The starting design is a 69-residue minibinder of three helices, set against a class I SAM-dependent methyltransferase from Mesorhizobium. All structures and binding effects described here are computed predictions, not measurements.

Target sequence: MLAPGQVARKVLGRHFEPVGNVYRRVFVNLNLIADFLDRELPNGAKILDIGGGDGALIERLLNRRPDLAVTMCDLAPSIGTFLSDVNRARVELLPATDLASVTGLYDAVTISDVIHHVPVDQRGAFFKSLADSCERWACRKIILKDIEPGGVRATLSLLADRHITGDKHVVLFSRSDFAVMARRYFPKAQRVSALPDWPNYCEMLTW

Starting design: GPTLDEAFDDAIEMLAKLIEAGNISLARTAKKLILWIAASDEDDPDEVEELLQMYERLKRHFEEYMRQQ

Structure prediction before any mutation:
């Protein structure tokens, strides 16, 4: 008899191929996003990663950039799970920490897959807090990565995320939604879009 | 080391125990890995190795958490 995991994995892939394809692309696209961060972050930069969670993206960034100093803050009590021992030793981990309480100076802020977990009616307050905090941090660069809605694959990604996390309140945060928030809370910032590859997008604000 | 099938089965067991223990954060991480393994290309050795390394890291954090309960 085949092992249960072998059977379940093959059955899941076949019956959930559109969902599986989205999740595999997200995994593969972590390297593309890390390549973008590698290109756009200054030499020796001190980075604050907000809501980095398990550290899958930061692990890939640190593998590319031995010169970076990274602080990860997250409201979750367990973060950085996917960091290797070598990279974990390089990261300041601030679990169970609201960004408003983080101190220090930072050359850039990274925000990956955070906003779609923020209730829609609280997103304004989140961006206000972020803008105020960037003043305190003397930070004039933000790189945001999130998931673009639209089309079948974006819908399946949303459904898969709700199914995995159990968070029925996930609402996607489009590039258009980001443009509105950027104009409102960072009115002097220049906005540059990168990796418009579905379903992941990256946006960079500099000012 | 374990195969992807063995890692998949063990990750499902870890997920169940994390849900019972109320560790939602680590449970979400386990769920993501389960789906990435399920969608993986078993014939791509680089993808397999990357997923197995992520599994080993999850496993260590899981064991550390459960020891402290």
């Amino acid at each position: 008899m085949l092992a249960p995991g072998q059977v379940a994995r093959k059955v899941l892939g076949r019956h959930f191929e559109p969902v599986g394809n989205v999740y595999r692309r997200v995994f593969v696209n972590l390297n593309l996003i890390a390549d973008f961060l590698d290109r756009e972050l200054p030499n020796g930069a001190k980075i604050l990663d907000i809501g980095g969670g398990d550290g899958a993206l930061i692990e890939r960034l640190l593998n590319r950039r031995p010169d970076l100093a990274v602080t990860m803050c997250d409201l979750a009590p367990s973060i950085g799970t996917f960091l290797s021992d070598v990279n974990r030793a390089r990261v300041e981990l601030l679990p169970a920490t609201d960004l408003a309480s983080v101190t220090g100076l930072y050359d850039a802020v990274t925000i990956s897959d955070v906003i779609h977990h923020v209730p829609v009616d609280q997103r304004g307050a989140f961006f206000k807090s972020l803008a105020d905090s960037c003043e305190r941090w003397a930070c004039r660069k933000i790189i945001l990565k999130d998931i673009e809605p639209g089309g079948v694959r974006a819908t399946l990604s949303l459904l898969a995320d709700r199914h995995i996390t159990g968070d029925k309140h996930v609402v996607l945060f489009s590039r258009s939604d980001f443009a509105v928030m950027a104009r409102r809370y960072f009115p002097k910032a220049q906005r540059v879009s990168a990796l418009p590859d579905w379903p992941n997008y990256c946006e960079m604000l500099t000012w | 080391g374990p195969t992807l099938d063995e890692a998949f089965d063990d990750a499902i067991e870890m997920l169940a125990k994390l849900i019972e223990a109320g560790n939602i954060s680590l449970a979400r991480t386990a769920k993501k890995l389960i789906l990435w393994i399920a969608a993986s290309d078993e014939d791509d050795p680089d993808e397999v190795e990357e997923l197995l390394q992520m599994y080993e890291r999850l496993k260590r954090h899981f064991e550390e958490y459960m020891r402290q309960q």

The binder's second and third helices supply most of the interface. Its Trp36, Leu51 and Met54 gather around the target's Phe27, while its Thr29 and Met54 meet the target's Phe82. Salt bridges surround this nonpolar center, including those from binder Lys32 to target Asp54 and from binder Asp5, on the first helix, to target Arg9.

## Round 1: positions 5, 9, 42 and 54

Carrying Asp5Glu, Asp9Ser, Glu42Pro and Met54Gln, the binder is predicted to fall far short of the starting design. Binder positions 5 and 42 lose their salt bridges to target Arg9, and position 9 loses its hydrogen bond to the backbone of target Gly5. The polar Gln54 keeps target Phe82 but leaves Phe27. Any of these losses could matter, and the starting design stays.

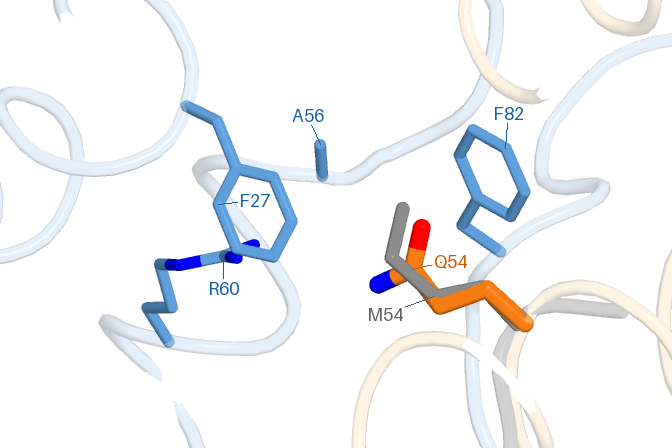
Met54Gln beside target Phe27 and Phe82, with the old side chain gray, the new one orange and target residues blue. The close-ups each come from a single predicted structure, whose polar contacts are dashed; only those that persist from model to model count as bonds in the text.

## Round 2: position 31

Modeling suggests that, upon Lys31Tyr, the binder gains affinity. On the second helix, Lys31 lies against target Ile164 and hydrogen-bonds to its backbone. Tyrosine gives up that bond but covers both Ala160 and Ile164 of the target, so a broad ring probably suits this nonpolar patch better than a charged chain. This becomes the best design so far.

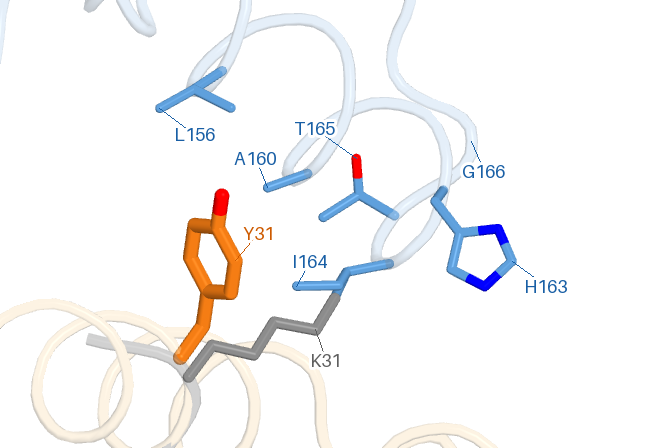
Lys31Tyr near target Ala160 and Ile164.

## Round 3: position 54

With Met54Tyr, the binder is expected to hold the target much less firmly. Both side chains reach target Phe27 and Phe82, but the tyrosine variant loses contacts from binder Thr29 to target Asp54 and from binder Leu33 to target Phe82. A rigid ring may disturb packing that flexible methionine accommodates. Met54 stays.

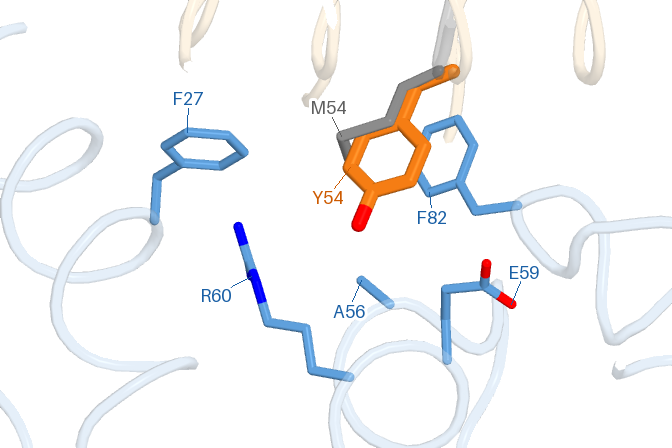
Met54Tyr with target Phe27 and Phe82.

## Round 4: position 58

After Leu58Asp, the binder shows a large predicted loss in affinity relative to the best design so far. Leu58, on the third helix, only grazes target Thr81 and Phe82, and the variant cannot be placed reliably on the target. A charge here might disrupt the binder's own packing, but no contacts are available to confirm that. Leu58 stays.

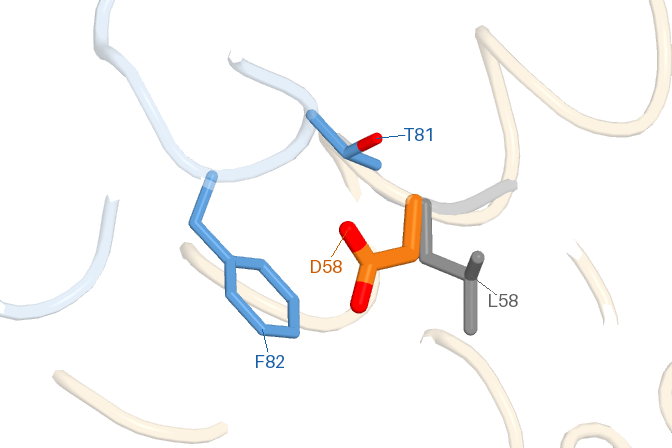
Leu58Asp near target Thr81 and Phe82, with the variant laid onto the earlier design's pose.

## Round 5: positions 5, 35, 51 and 54

Together, Asp5Glu, Leu35Val, Leu51Met and Met54Ala are expected to weaken the complex greatly. Beforehand, binder Asp5 pairs with target Arg9, Leu35 rests against target Tyr23, and Leu51 and Met54 cover target Phe27. Valine and alanine offer less nonpolar surface, but the variant's position is too uncertain to show what is lost. None of these replacements is kept.

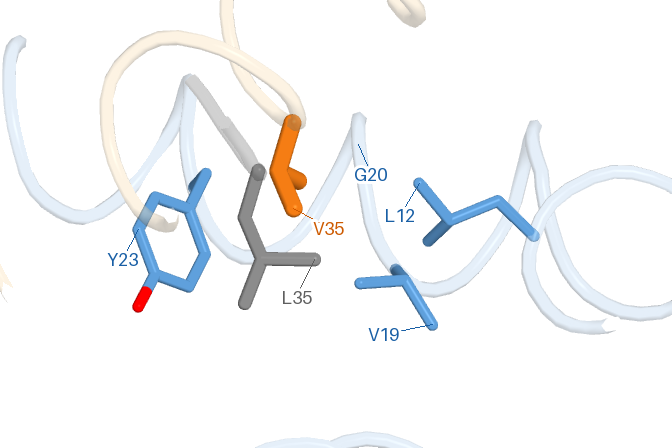
Leu35Val near target Gly20 and Tyr23.

## Round 6: position 32

The predicted interaction suffers with Lys32His. Binder Lys32 forms a salt bridge with target Asp54, whereas histidine merely brushes target Tyr23. Shorter and usually uncharged, histidine is probably a poor partner for that carboxylate. Lys32 stays.

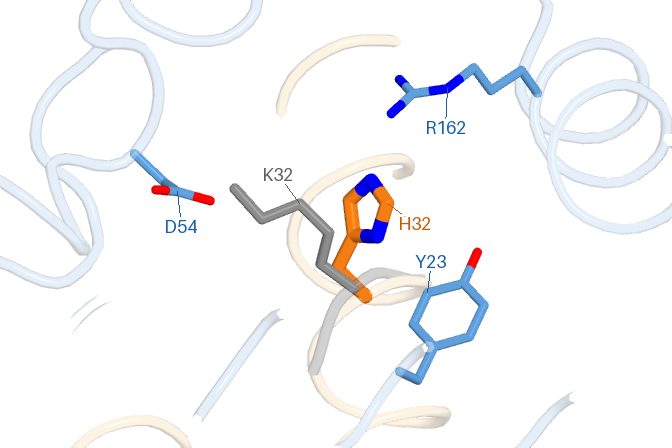
Lys32His with target Tyr23 and Asp54.

## Round 7: position 24

The binder carrying Ile24Thr roughly matches the best design so far in predicted binding. Either side chain, on the second helix, sits against target Thr165. Both are branched close to the backbone, and this contact appears to tolerate the smaller, more polar one. With no clear gain, Ile24 stays.

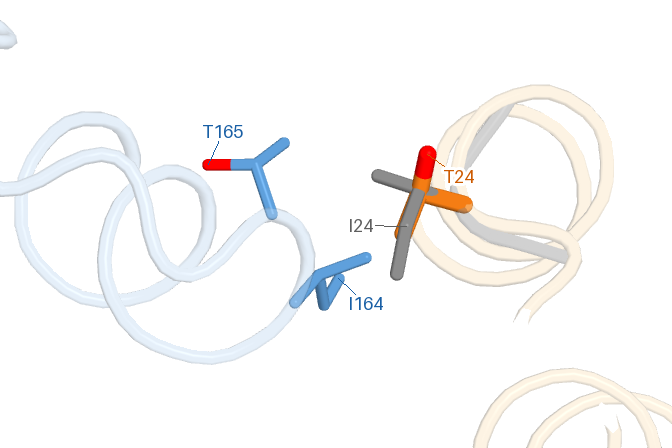
Ile24Thr beside target Ile164 and Thr165.

## Round 8: position 29

Modeling suggests that, upon Thr29Met, the binder loses much of its affinity. Methionine meets the same target residues as threonine: Asp54, Thr81 and Phe82. However, binder Leu33 loses target Phe82, and binder Trp36 loses target Leu30. The longer side chain may hold the second helix away from the surface, and Thr29 stays.

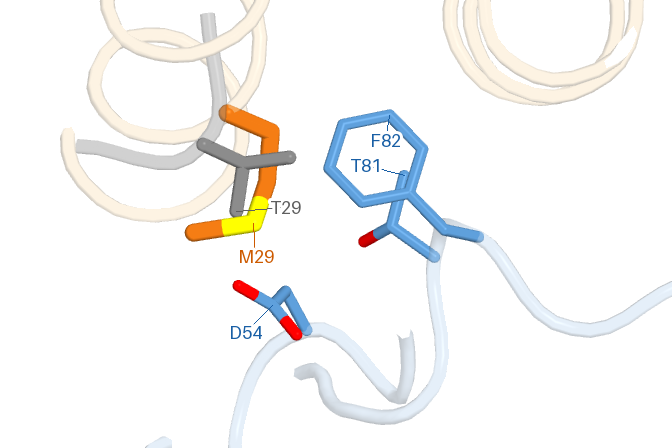
Thr29Met among target Asp54, Thr81 and Phe82.

## Round 9: position 19

With Ile19Lys, the binder is predicted to hold the target more firmly. Ile19, on the first helix, has no lasting contact with the target, while lysine reaches far enough to hydrogen-bond to the backbone of target Ile164. That bond may contribute, as may new contacts from binder Phe8 to target Gly5 and binder His61 to target Arg88. Lys19 joins Tyr31 in the best design so far.

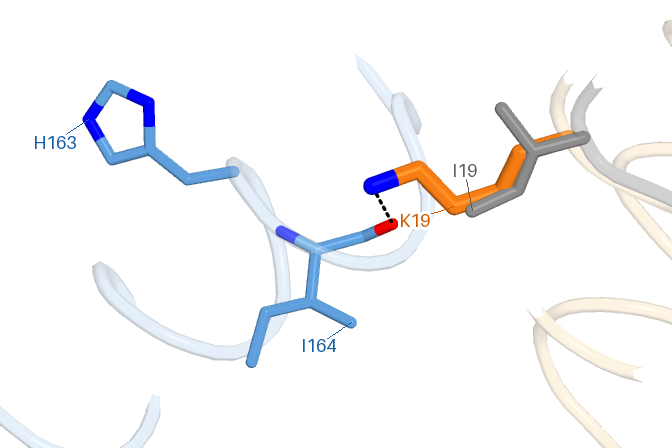
Ile19Lys near target His163 and Ile164.

## Round 10: positions 17, 24, 36 and 61

After Lys17Arg, Ile24Thr, Trp36Tyr and His61Gln, the binder shows a steep drop in computed affinity. Binder Trp36 spans target Tyr23, Phe27 and Leu30 and hydrogen-bonds to the Tyr23 backbone; tyrosine retains only Phe27. Binder Gln61 trades a hydrogen bond with target Arg88 for one with Thr81, while Arg17 and Thr24 make no persistent contact. The shrunken contact at position 36 is a plausible cause, though not isolated here. The set is dropped.

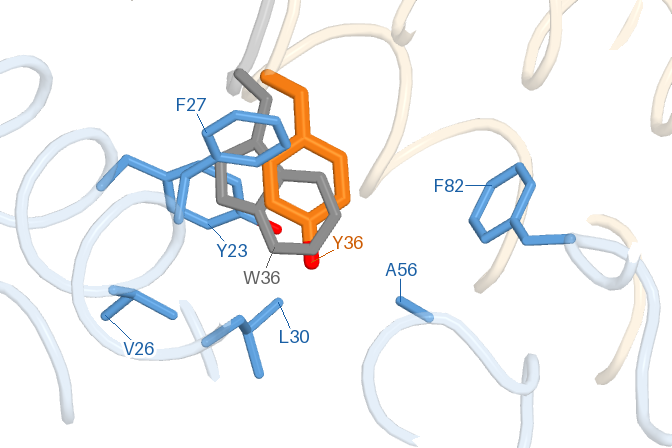
Trp36Tyr with target Tyr23, Phe27 and Leu30.

## Round 11: position 36

On its own, Trp36Tyr is expected to weaken the complex greatly. Tyrosine touches target Tyr23 and Phe27 but loses Leu30 and the backbone hydrogen bond. New polar contacts from binder Arg28 and Ser40 do not compensate. Tryptophan's larger double ring probably fills this site better, and this replacement alone could account for the previous round. Trp36 stays.

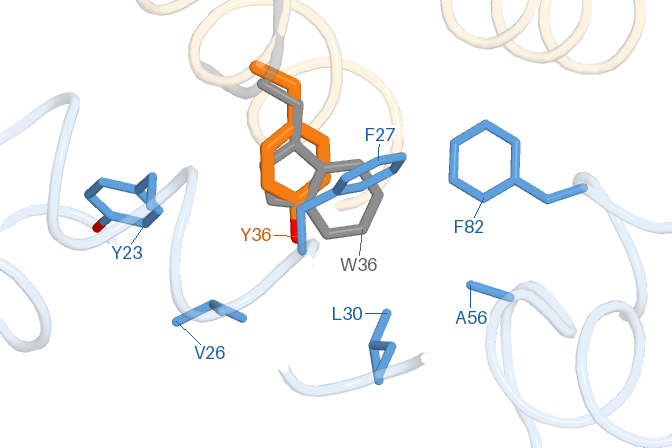
Trp36Tyr, as a single replacement, among target Tyr23, Phe27 and Leu30.

## Round 12: position 28

The modeled interaction is essentially unaffected by Arg28Lys. Binder Arg28 lies against target His117 and Thr165 and forms a salt bridge with Asp167; lysine keeps only Thr165. Binder Ser25 gains a hydrogen bond to the backbone of target Ser78, so the losses may be offset, or may simply matter little. Arg28 stays.

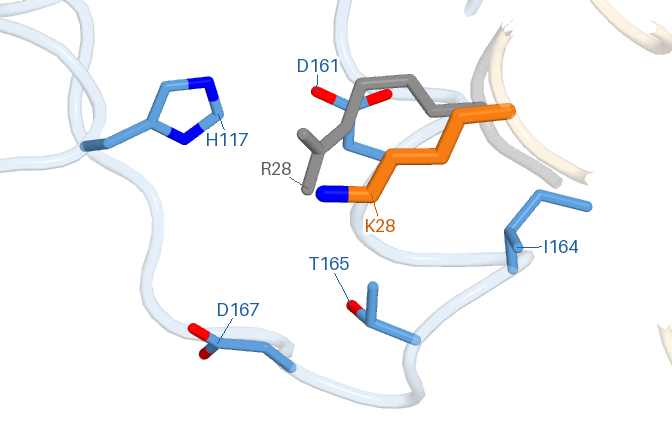
Arg28Lys near target His117, Thr165 and Asp167.

## Round 13: positions 35, 39, 53 and 57

Carrying Leu35Gly, Ala39Gly, Gln53Arg and Arg57Leu, the binder is predicted to outperform the best design so far. On the third helix, the salt bridge to target Glu59 passes from Arg57 to Arg53, although the new arginine sits near the like charge of target Arg60. Binder Leu57 keeps a nonpolar contact with target Phe82, giving up the bond to its backbone and the contact with Ser84.

The two glycines have little contact with their target neighbors, Tyr23, Gly20 and Arg24, and may let the binder settle closer: its Leu15 now reaches target Ile164. No single replacement can take the credit, and all four are carried forward.

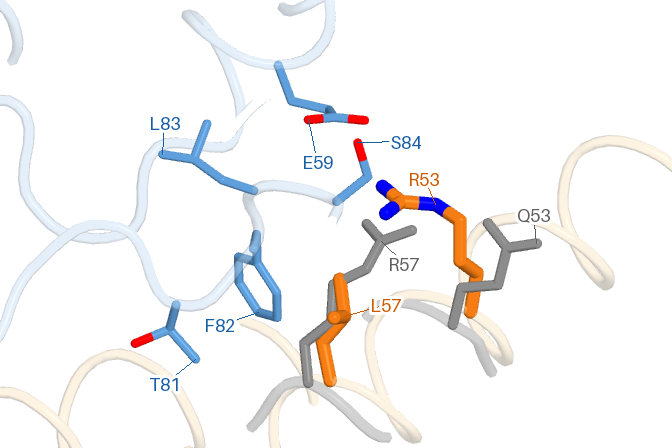
Arg57Leu and Gln53Arg near target Glu59, Phe82 and Ser84.

## Round 14: positions 19, 28, 36 and 39

Modeling suggests that, upon Lys19Arg, Arg28Lys, Trp36Phe and Gly39Ala, the binder loses a great deal of affinity. Binder Phe36 keeps target Phe27 but exchanges Leu30 and Ala56 for Tyr23 and Val26. Binder Ala39 regains target Gly20 and Arg24, Lys28 hydrogen-bonds to target His117, and position 19 stays marginal. A smaller ring at position 36 is a likely culprit, given round 11, but remains unproven. None is kept.

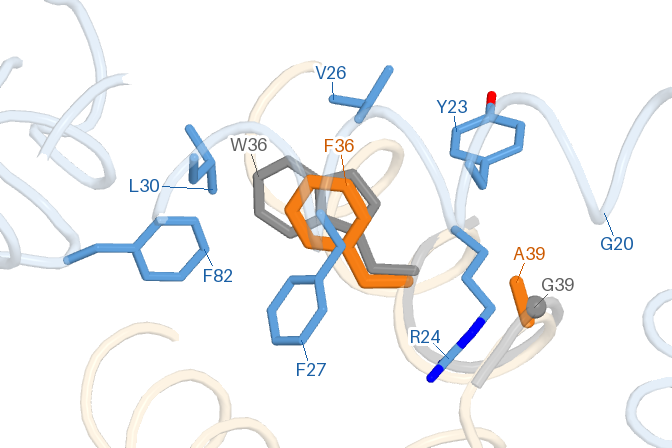
Trp36Phe and Gly39Ala with target Gly20, Tyr23, Arg24, Phe27 and Leu30.

## Round 15: positions 33, 37, 41 and 51

With Leu33Met, Ile37Asp, Asp41Gln and Leu51Arg, the binder is predicted to hold the target far less firmly. Beforehand, binder Leu33 and Leu51 contact target Phe82 and Phe27, Asp41 lies against target Arg24, and Ile37 skims target Arg9. Putting charges at two nonpolar positions could upset the fold or the interface, but no trustworthy arrangement emerges to show which. The set is dropped.

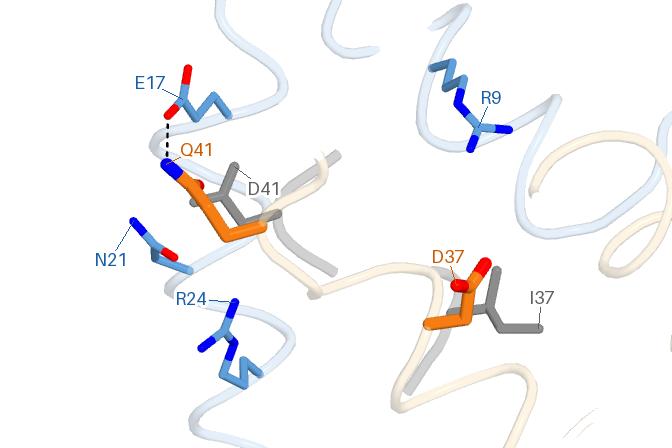
Asp41Gln and Ile37Asp near target Arg9 and Arg24.

## Round 16: positions 15, 26, 57 and 58

After Leu15Ile, Leu26Trp, Leu57Gln and Leu58Tyr, predicted affinity falls sharply. Binder Trp26 and Gln57 add hydrogen bonds to target Ser78 and the Phe82 backbone, and Tyr58 lies more fully against target Thr81 and Phe82. Meanwhile, binder position 15 loses target Ile164, position 57 loses its packing with Phe82, and Arg53 loses target Glu59. The added bulk may displace more useful contacts. None is kept.

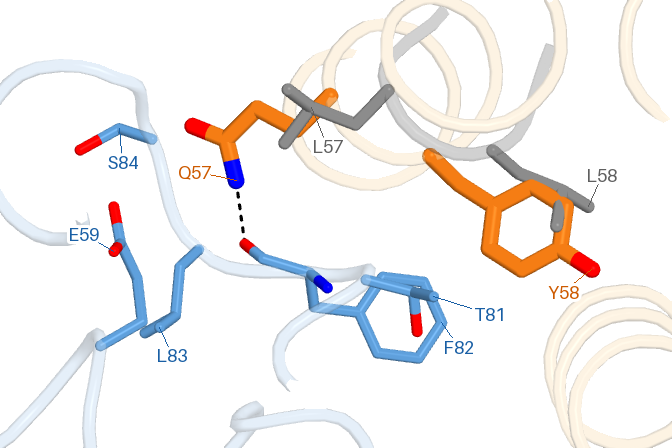
Leu57Gln and Leu58Tyr near target Thr81, Phe82 and Ser84.

## Round 17: position 31

Tyr31Phe is expected to leave the strength of the complex about unchanged. Binder Tyr31 by now hydrogen-bonds to target Tyr23. Phenylalanine cannot, yet it still covers target Ala160 and Ile164, which suggests that the ring matters more than the hydroxyl. Tyr31 stays.

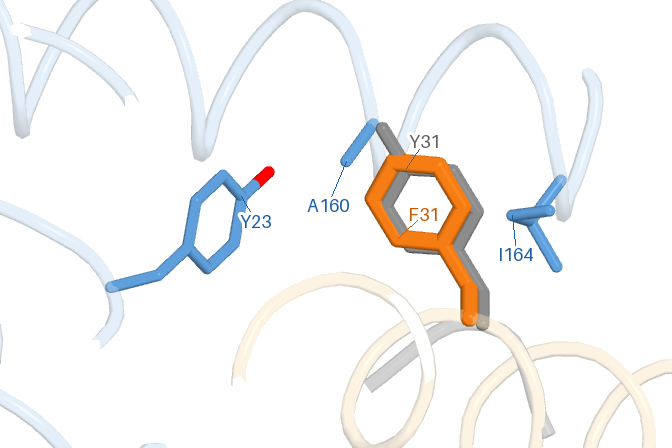
Tyr31Phe with target Tyr23, Ala160 and Ile164.

## The final design

The best design overall comes from round 13 and carries Ile19Lys, Lys31Tyr, Leu35Gly, Ala39Gly, Gln53Arg and Arg57Leu. It is predicted to bind far better than the starting design, with a confidently modeled interface.

Final sequence: GPTLDEAFDDAIEMLAKLKEAGNISLARTAYKLIGWIAGSDEDDPDEVEELLRMYELLKRHFEEYMRQQ

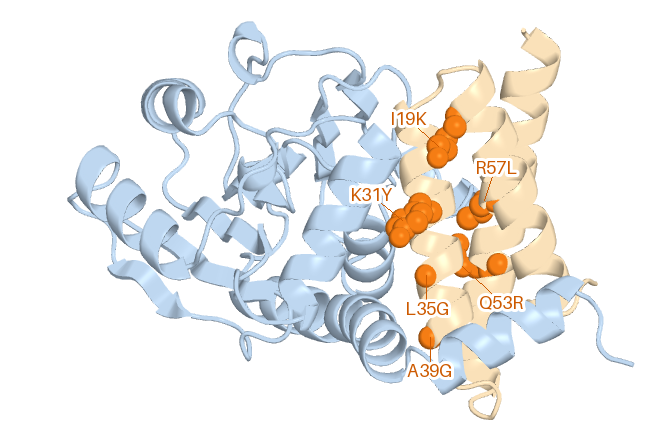
The final complex, with the target pale blue, the binder pale orange and side chains that differ from the start as orange spheres.

## What this target wants

The predictions favor closely fitted nonpolar side chains around the target's Phe27 and Phe82. On the binder, that means tryptophan at 36, flexible methionine at 54 and compact threonine at 29, alongside leucines at 33, 51 and 57. They also favor an aromatic ring at binder position 31, over target Ala160 and Ile164.

Around this center, the predictions favor binder Lys32 opposite target Asp54, and lysine at 19, although its hydrogen bond does not persist in the final model. The binder's acidic residues facing target Arg9 and Arg24 remain throughout, but their individual worth is untested. Binder Arg53, Leu57, Gly35 and Gly39 are supported only as a group, while positions 24 and 28 tolerate the modest changes tried.

The models argue against a smaller ring at binder position 36, extra bulk at 29 or 54, histidine at 32 and aspartate at 58. They also caution against trading the central packing for new polar contacts elsewhere.